Scientist: The target is a DUF4426 domain-containing protein from Gammaproteobacteria: MSKFFLVNLIASIMLFSLPSQAEQKAQLGNYEVHYVAFNSTFIPAEVAKIYGLQRSRYNGLINITVLDSKSANKTPVAVNISGTARNLIGNQKNLEFKEIREGESIYYIAELRHSNEETFRFKLTIDDGKSQQLLEFQQKFYVD

The starting nanobody, numbered sequentially rather than by an antibody scheme, is: EVQLVESGGGLVQAGGSLRLSCVASGITLKNRSLAWYRQPPGNERDWVATILGVMKFYADSVKGRFTVSRDNAKNTLYLQMNSLEPEDTATYYCWDKRFDIWGQGTLVTVSS

Modelled complex:
Amino acid sequence: MSKFFLVNLIASIMLFSLPSQAEQKAQLGNYEVHYVAFNSTFIPAEVAKIYGLQRSRYNGLINITVLDSKSANKTPVAVNISGTARNLIGNQKNLEFKEIREGESIYYIAELRHSNEETFRFKLTIDDGKSQQLLEFQQKFYVD
Amino acid sequence: EVQLVESGGGLVQAGGSLRLSCVASGITLKNRSLAWYRQPPGNERDWVATILGVMKFYADSVKGRFTVSRDNAKNTLYLQMNSLEPEDTATYYCWDKRFDIWGQGTLVTVSS
């Protein structure tokens, strides 16, 4: 009896641990929230200079984009974002999100220094002034 | 084998529009850092636009006129170019940052 339940539990754990290196989105309240983590060298040098982002193979970027899921065009929403990144051995870093406006788009980008193959668990609070939403995800970072 | 193939270039009068396509094979374009560059005749290659997830960034010279987009189902990157000017004349290349792979380019000529 237990072998069938163990297989299902293991499969559930494996599905939960699938790579999340692709951009993800979540429905949080009335918002569609897009989140992605990537190496800072993926940002063009010109953009990094304009917005004061450090391009380094040891510097990761986290982008959060908040869209109003109730609007027909999913219009961008300005919010306050705060939160932390905790690696697997328990070291925690506070994230500072910069608001970047590019035309009509609103991006929230935080910088995070990392080692090769370092995994962080993110806990972010998204606050629109009326309510708060919690976003959690995990990301592994690579040097190179 | 990973390949990027641009198309959609041609001759267009100033004020006109073109849409360039970049079809990928051997990789999936979803959630990748992809860019358009252009090389005007006799000049170096210049950055035009970048798409990374939902983020889109544009060179100042093309803001408001060009739009980058991606169709994940067709594995295709697009550059919609509106209000073209003679200064937009160039060979346009798509580029994937992760593998440092370029397409062959597609020529755009904007006549006055």

All structures and outcomes here are computed predictions, with nothing measured in the lab.

What happens with T to S at position 50 and K to E at position 56, in the binder's CDR2 loop?

Colleague: The pair is predicted to be deleterious, so the start remains the parent sequence. Binder position 50 still lies against target P44, and position 56 keeps its backbone hydrogen bond to target Y107. The lost methyl group or the reversed charge could matter, but the contacts don't explain the result.

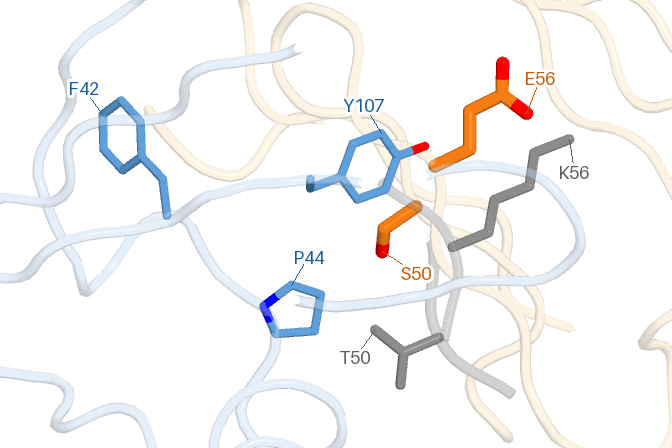
T to S at position 50 and K to E at position 56, with old side chains gray, new ones orange, and target F42, P44 and Y107 blue. Dashes in these pictures mark polar contacts in a single prediction; the discussion ignores those that don't recur across predictions.

Scientist: And G to A at position 53 with V to Y at position 54?

Colleague: That is predicted to be neutral and isn't kept. Neither residue at 53 makes a steady contact. Binder Y54 retains valine's contacts with target H34 and T65 and reaches V36, while binder L52 picks up target I43. A larger side chain apparently fits, but extra contacts need not improve a design.

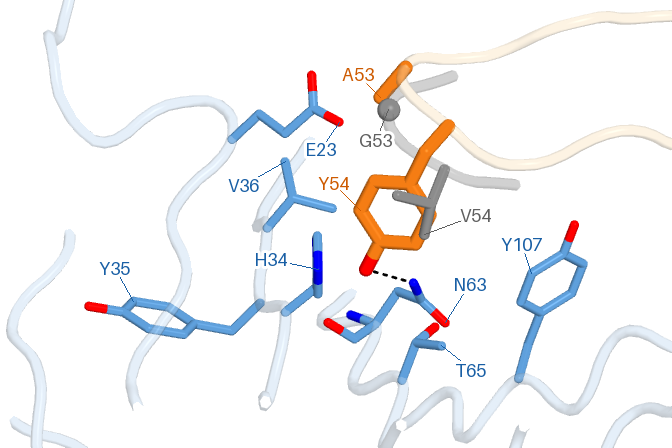
G to A at position 53 and V to Y at position 54, with target H34, V36 and T65.

Scientist: What about N to D at position 31, in CDR1, and F to L at position 57, in CDR2?

Colleague: This design is expected to be a weaker binder. Position 31 loses its faint contact with target A22 and E23. Binder F57 sits among target V47, Y51, E102 and Y107, and leucine loses both tyrosines. Lost aromatic packing is a plausible cause, though the replacements aren't separated.

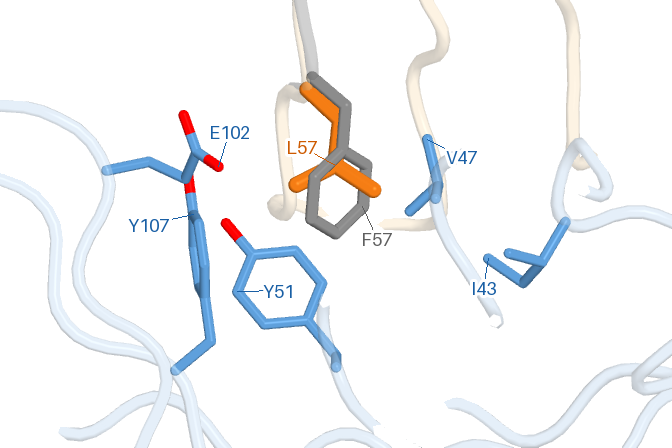
F to L at position 57, with target V47, Y51, E102 and Y107.

Scientist: Suppose we take F to Y at position 57, Y to N at position 58 and R to V at position 98.

Colleague: They are strongly disfavored by the calculation. In the parent sequence, binder F57 packs into its site, Y58 grazes target E102, and R98 in CDR3 brushes target F42. The new design cannot be placed reliably on the target, so its contacts are unknown and no single replacement takes the blame.

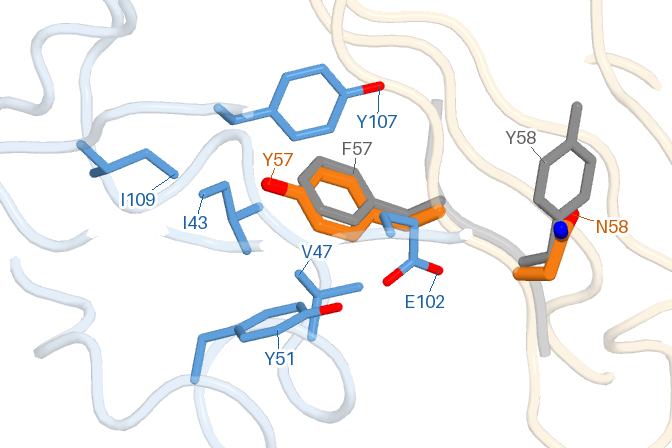
F to Y at position 57 and Y to N at position 58, with target V47, Y51, E102 and Y107.

Scientist: How about N to F at position 31, L to P at position 52 and G to D at position 53?

Colleague: That is predicted to be very damaging, leaving no trustworthy model of the complex. Of the three original residues, only binder L52 packs firmly, against target F38 and F42. Proline there, next to a lost glycine, might distort CDR2, although the new ring at 31 could also contribute.

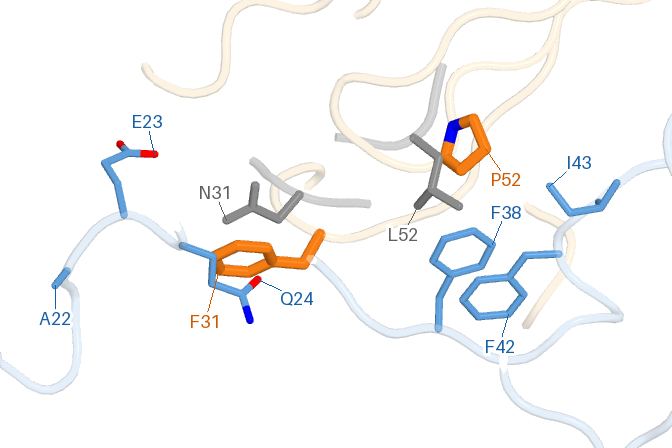
N to F at position 31 and L to P at position 52, with target A22, E23, F38 and F42.

Scientist: What of N to D at position 31 with S to P at position 33?

Colleague: The pair is predicted to be beneficial and enters the parent sequence. Binder D31 settles against target A22 and E23, despite sharing E23's negative charge. Binder P33 gives up serine's hydrogen bond to the backbone of target F42 but still packs against that residue. Elsewhere, binder V54 gains a backbone hydrogen bond to target Y107, and binder M55 loses target I109. Proline may steady CDR1 and suit the nonpolar ring, but the credit belongs to the pair.

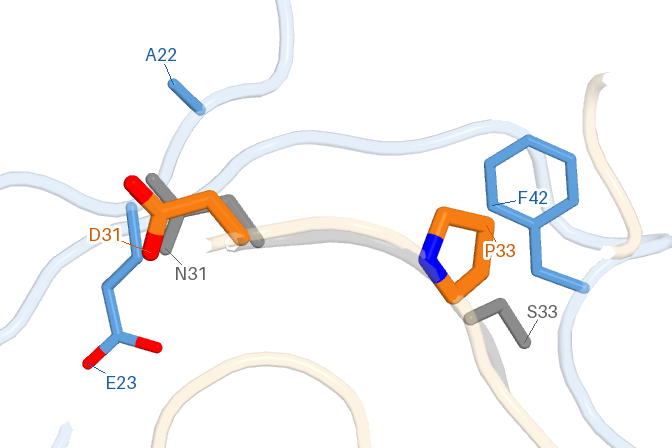
N to D at position 31 and S to P at position 33, with target A22, E23 and F42.

Scientist: From there, what do M to D at position 55 and R to K at position 98 do?

Colleague: They are expected to hurt badly, and the binder's placement becomes uncertain. Binder M55 rests against target F38, N63 and Y107, whereas binder R98 only skims target Q21 and F42. I suspect the cost lies in putting a short, charged side chain into a largely aromatic site.

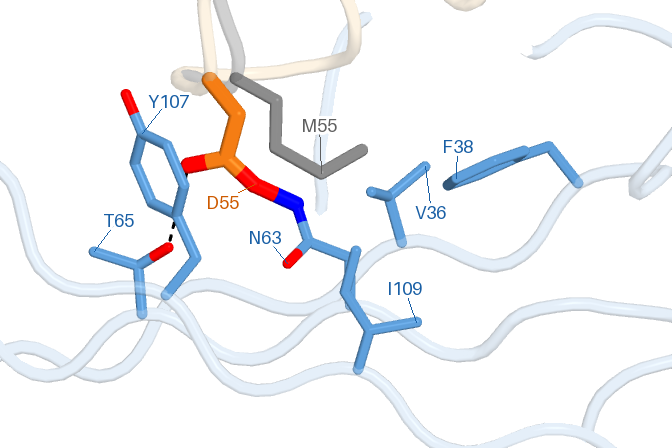
M to D at position 55, with target F38, N63, Y107 and I109.

Scientist: And L to I at position 52 with V to I at position 54?

Colleague: This design is expected to be a stronger binder, and it becomes the parent sequence. Binder L52 contacts only target F38 in the outgoing parent, while I52 also reaches F42. Binder I54 keeps target H34 and T65, though it loses valine's packing with target E23 and the backbone hydrogen bonds to E23 and Y107. A better nonpolar fit may outweigh those losses.

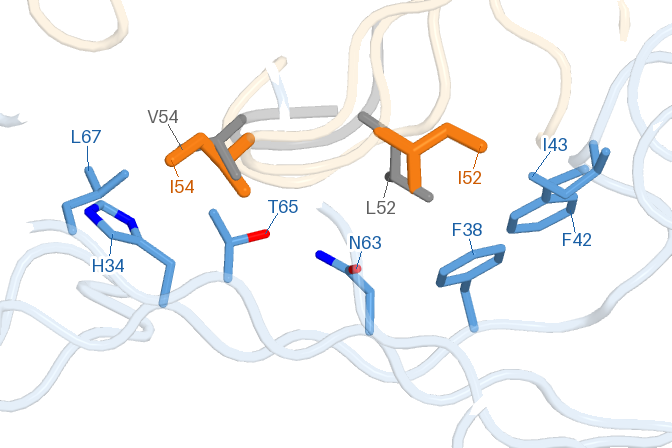
L to I at position 52 and V to I at position 54, with target H34, F38, F42 and T65.

Scientist: What follows from I to V at position 54 and F to S at position 57?

Colleague: They are predicted to be highly deleterious. Binder V54 still meets target H34 and T65, but S57 trades the ring's packing against target I43, V47, E102 and Y107 for a hydrogen bond to Y51. Binder W47 gains target I50, while binder I52 and M55 lose target F42 and F38, respectively. Removing the ring seems to loosen the neighboring packing too.

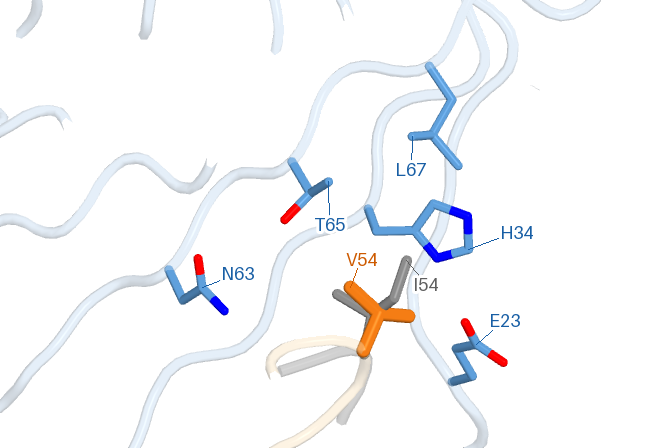
I to V at position 54, with target H34 and T65.

Scientist: How do K to E at position 30 and K to T at position 97 fare?

Colleague: They are predicted to be tolerated, with no gain, so the parent sequence stands. Binder position 30 loses its glancing contact with target A22. In CDR3, lysine at 97 lies against target F42, which threonine hardly reaches. Neither lysine appears essential.

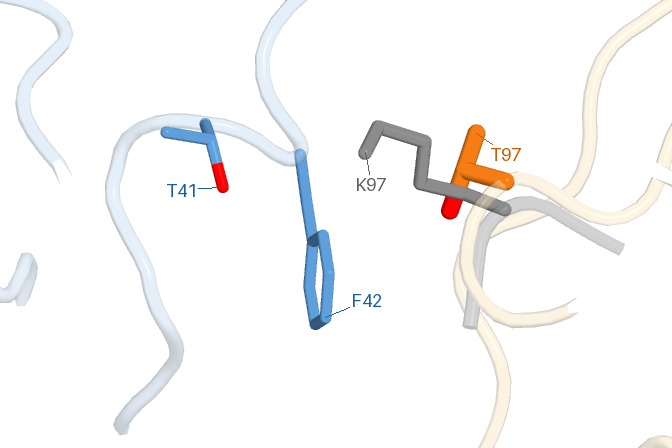
K to T at position 97, with target T41 and F42.

Scientist: What about K to E at position 30, K to T at position 56 and K to I at position 97?

Colleague: The combination is favored by the calculation, and all three carry forward. Binder E30 lightly touches target Q21 and E23 instead of A22, and binder T56 keeps the backbone hydrogen bond to target Y107. Binder I97 packs against target F42 as lysine does, now joined by binder R98. Isoleucine may suit that ring better, and threonine may favor an extended backbone, but neither effect is isolated.

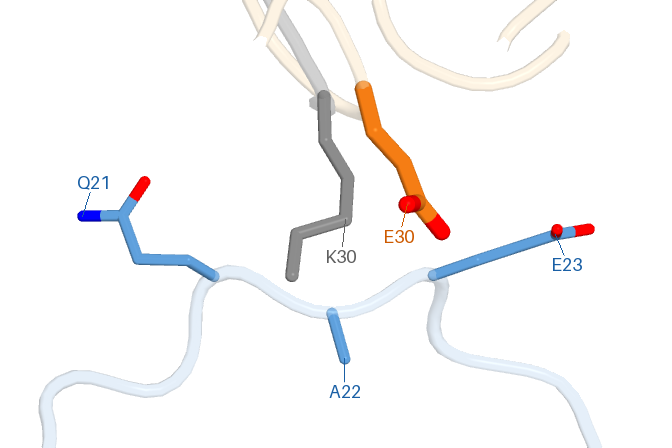
K to E at position 30, with target Q21, A22 and E23.

Scientist: Then T to S at position 28 with I to T at position 97?

Colleague: That is expected to hurt. Binder position 28 has no steady contact either way, and T97 still meets target F42. A smaller, more polar partner for the ring or a subtle change in CDR1 might be responsible; the contacts don't settle it.

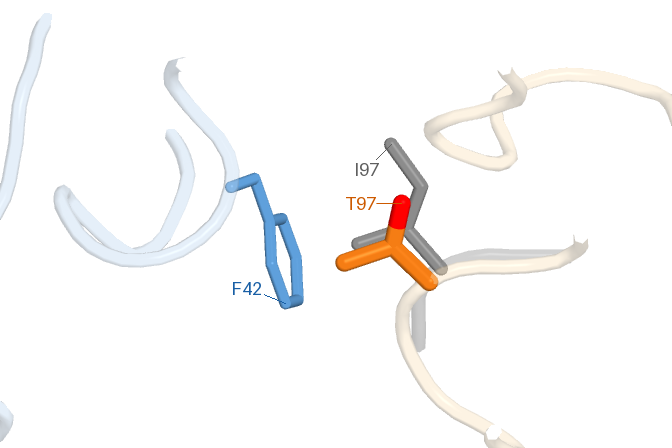
I to T at position 97, with target F42.

Scientist: And D to N at position 31, T to K at position 56 and I to Y at position 97?

Colleague: Together they are predicted to be damaging. Binder position 31 stays at the margin, losing a slight contact with target Q24, and K56 preserves the backbone bond to target Y107. Binder Y97 touches target T41 as well as F42. These small shifts offer no clear explanation.

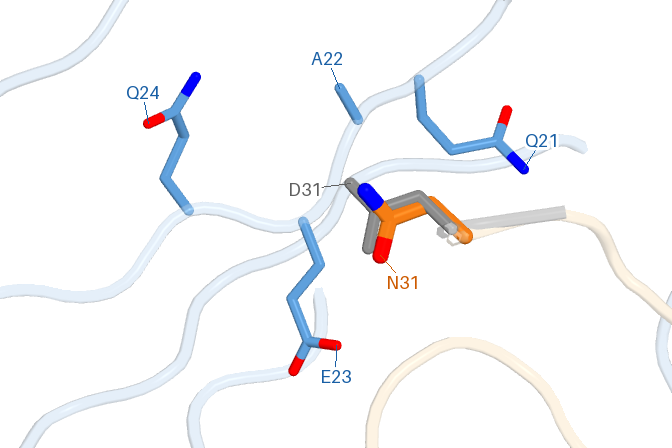
D to N at position 31, with target Q21, A22, E23 and Q24.

Scientist: Consider I to V at position 54, T to I at position 56 and F to H at position 57.

Colleague: That design is expected to be a much weaker binder, with no dependable bound arrangement. In the parent sequence, these positions cover target H34 and T65, bond to Y107, and fill the site around I43 and V47. Histidine may be too polar to stand in for phenylalanine, though the other replacements could share the cost.

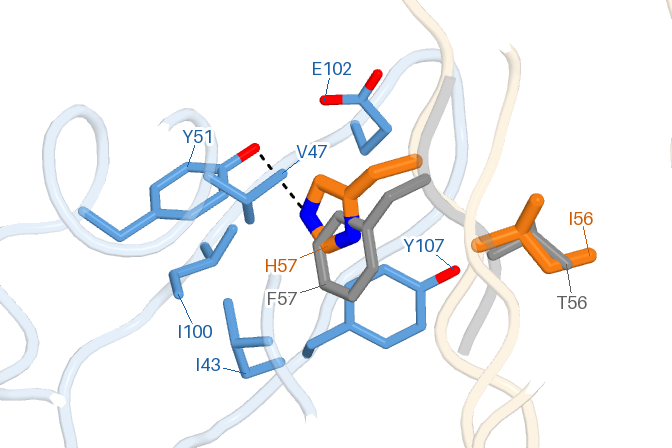
T to I at position 56 and F to H at position 57, with target I43, V47, E102 and Y107.

Scientist: What about R to E at position 32 with I to T at position 97?

Colleague: The pair is predicted to be neutral and isn't adopted. Neither residue at 32 steadily touches the target. Binder T97 keeps the packing against target F42 and adds a hydrogen bond to its backbone. Binder I54 gains packing and a backbone hydrogen bond with target E23, and target I43 passes from binder F57 to I52. Threonine at 97 can evidently be accommodated in some settings.

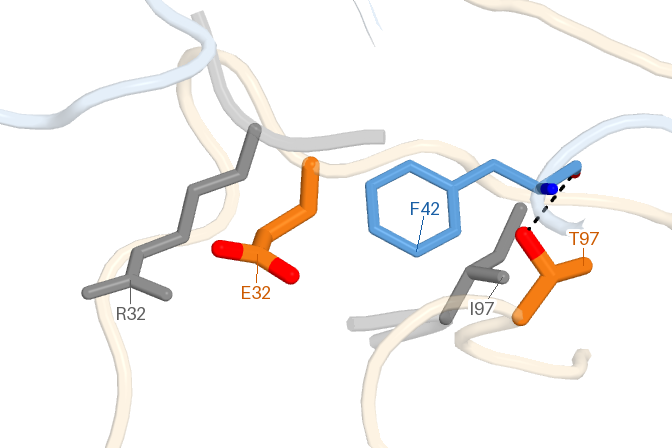
R to E at position 32 and I to T at position 97, with target F42.

Scientist: And F to N at position 57 with R to W at position 98?

Colleague: The calculation heavily disfavors them, and no reliable complex emerges. Asparagine probably cannot reproduce the ring's packing against target I43, V47, E102 and Y107. Tryptophan might also crowd target F42, where binder R98 rests.

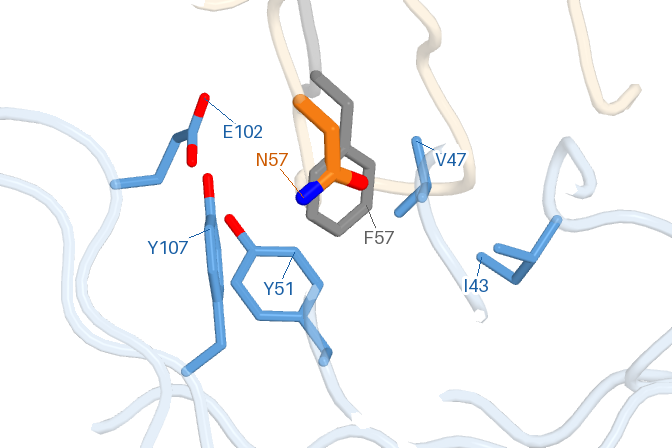
F to N at position 57, with target I43, V47, Y51, E102 and Y107.

Scientist: Which design is best overall?

Colleague: The one carrying E30, D31, P33, I52, I54, T56 and I97. It is expected to be a much stronger binder than the start, and its interface is confidently modelled: EVQLVESGGGLVQAGGSLRLSCVASGITLEDRPLAWYRQPPGNERDWVATIIGIMTFYADSVKGRFTVSRDNAKNTLYLQMNSLEPEDTATYYCWDIRFDIWGQGTLVTVSS

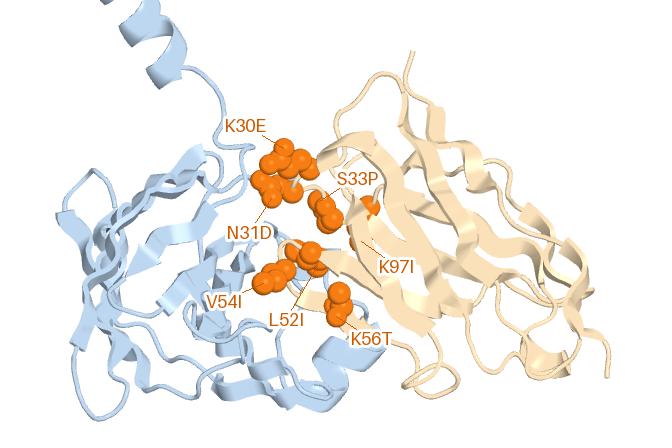
The whole final complex, with the target pale blue, the binder pale orange, and side chains that differ from the start as orange spheres.

Scientist: So what does this target want from a binder?

Colleague: The predictions favor a largely nonpolar CDR2. Binder F57 lies against target I43, V47, E102 and Y107, and every design replacing it falls behind, although always alongside other replacements. They also favor branched I52 against target F38 and F42, I54 against target H34 and T65, and flexible M55 among target F38, N63, Y107 and I109. Binder position 56 bonds to target Y107 through the backbone, with threonine in the best combination.

Around target F42, the favored set is binder P33, I97 and R98, all offering hydrocarbon surface. Binder W47 and T50 cover target P44, with W47 extending to target E46 and V47, and binder K63 forms a salt bridge with target E102. The framework residues W47 and K63 are never varied, so their importance is untested.

The predictions argue against small or polar residues at binder position 57, aspartate at 55, and proline at 52 beside aspartate at 53. Here they tend to favor well-fitted nonpolar packing over simply adding contacts or hydrogen bonds.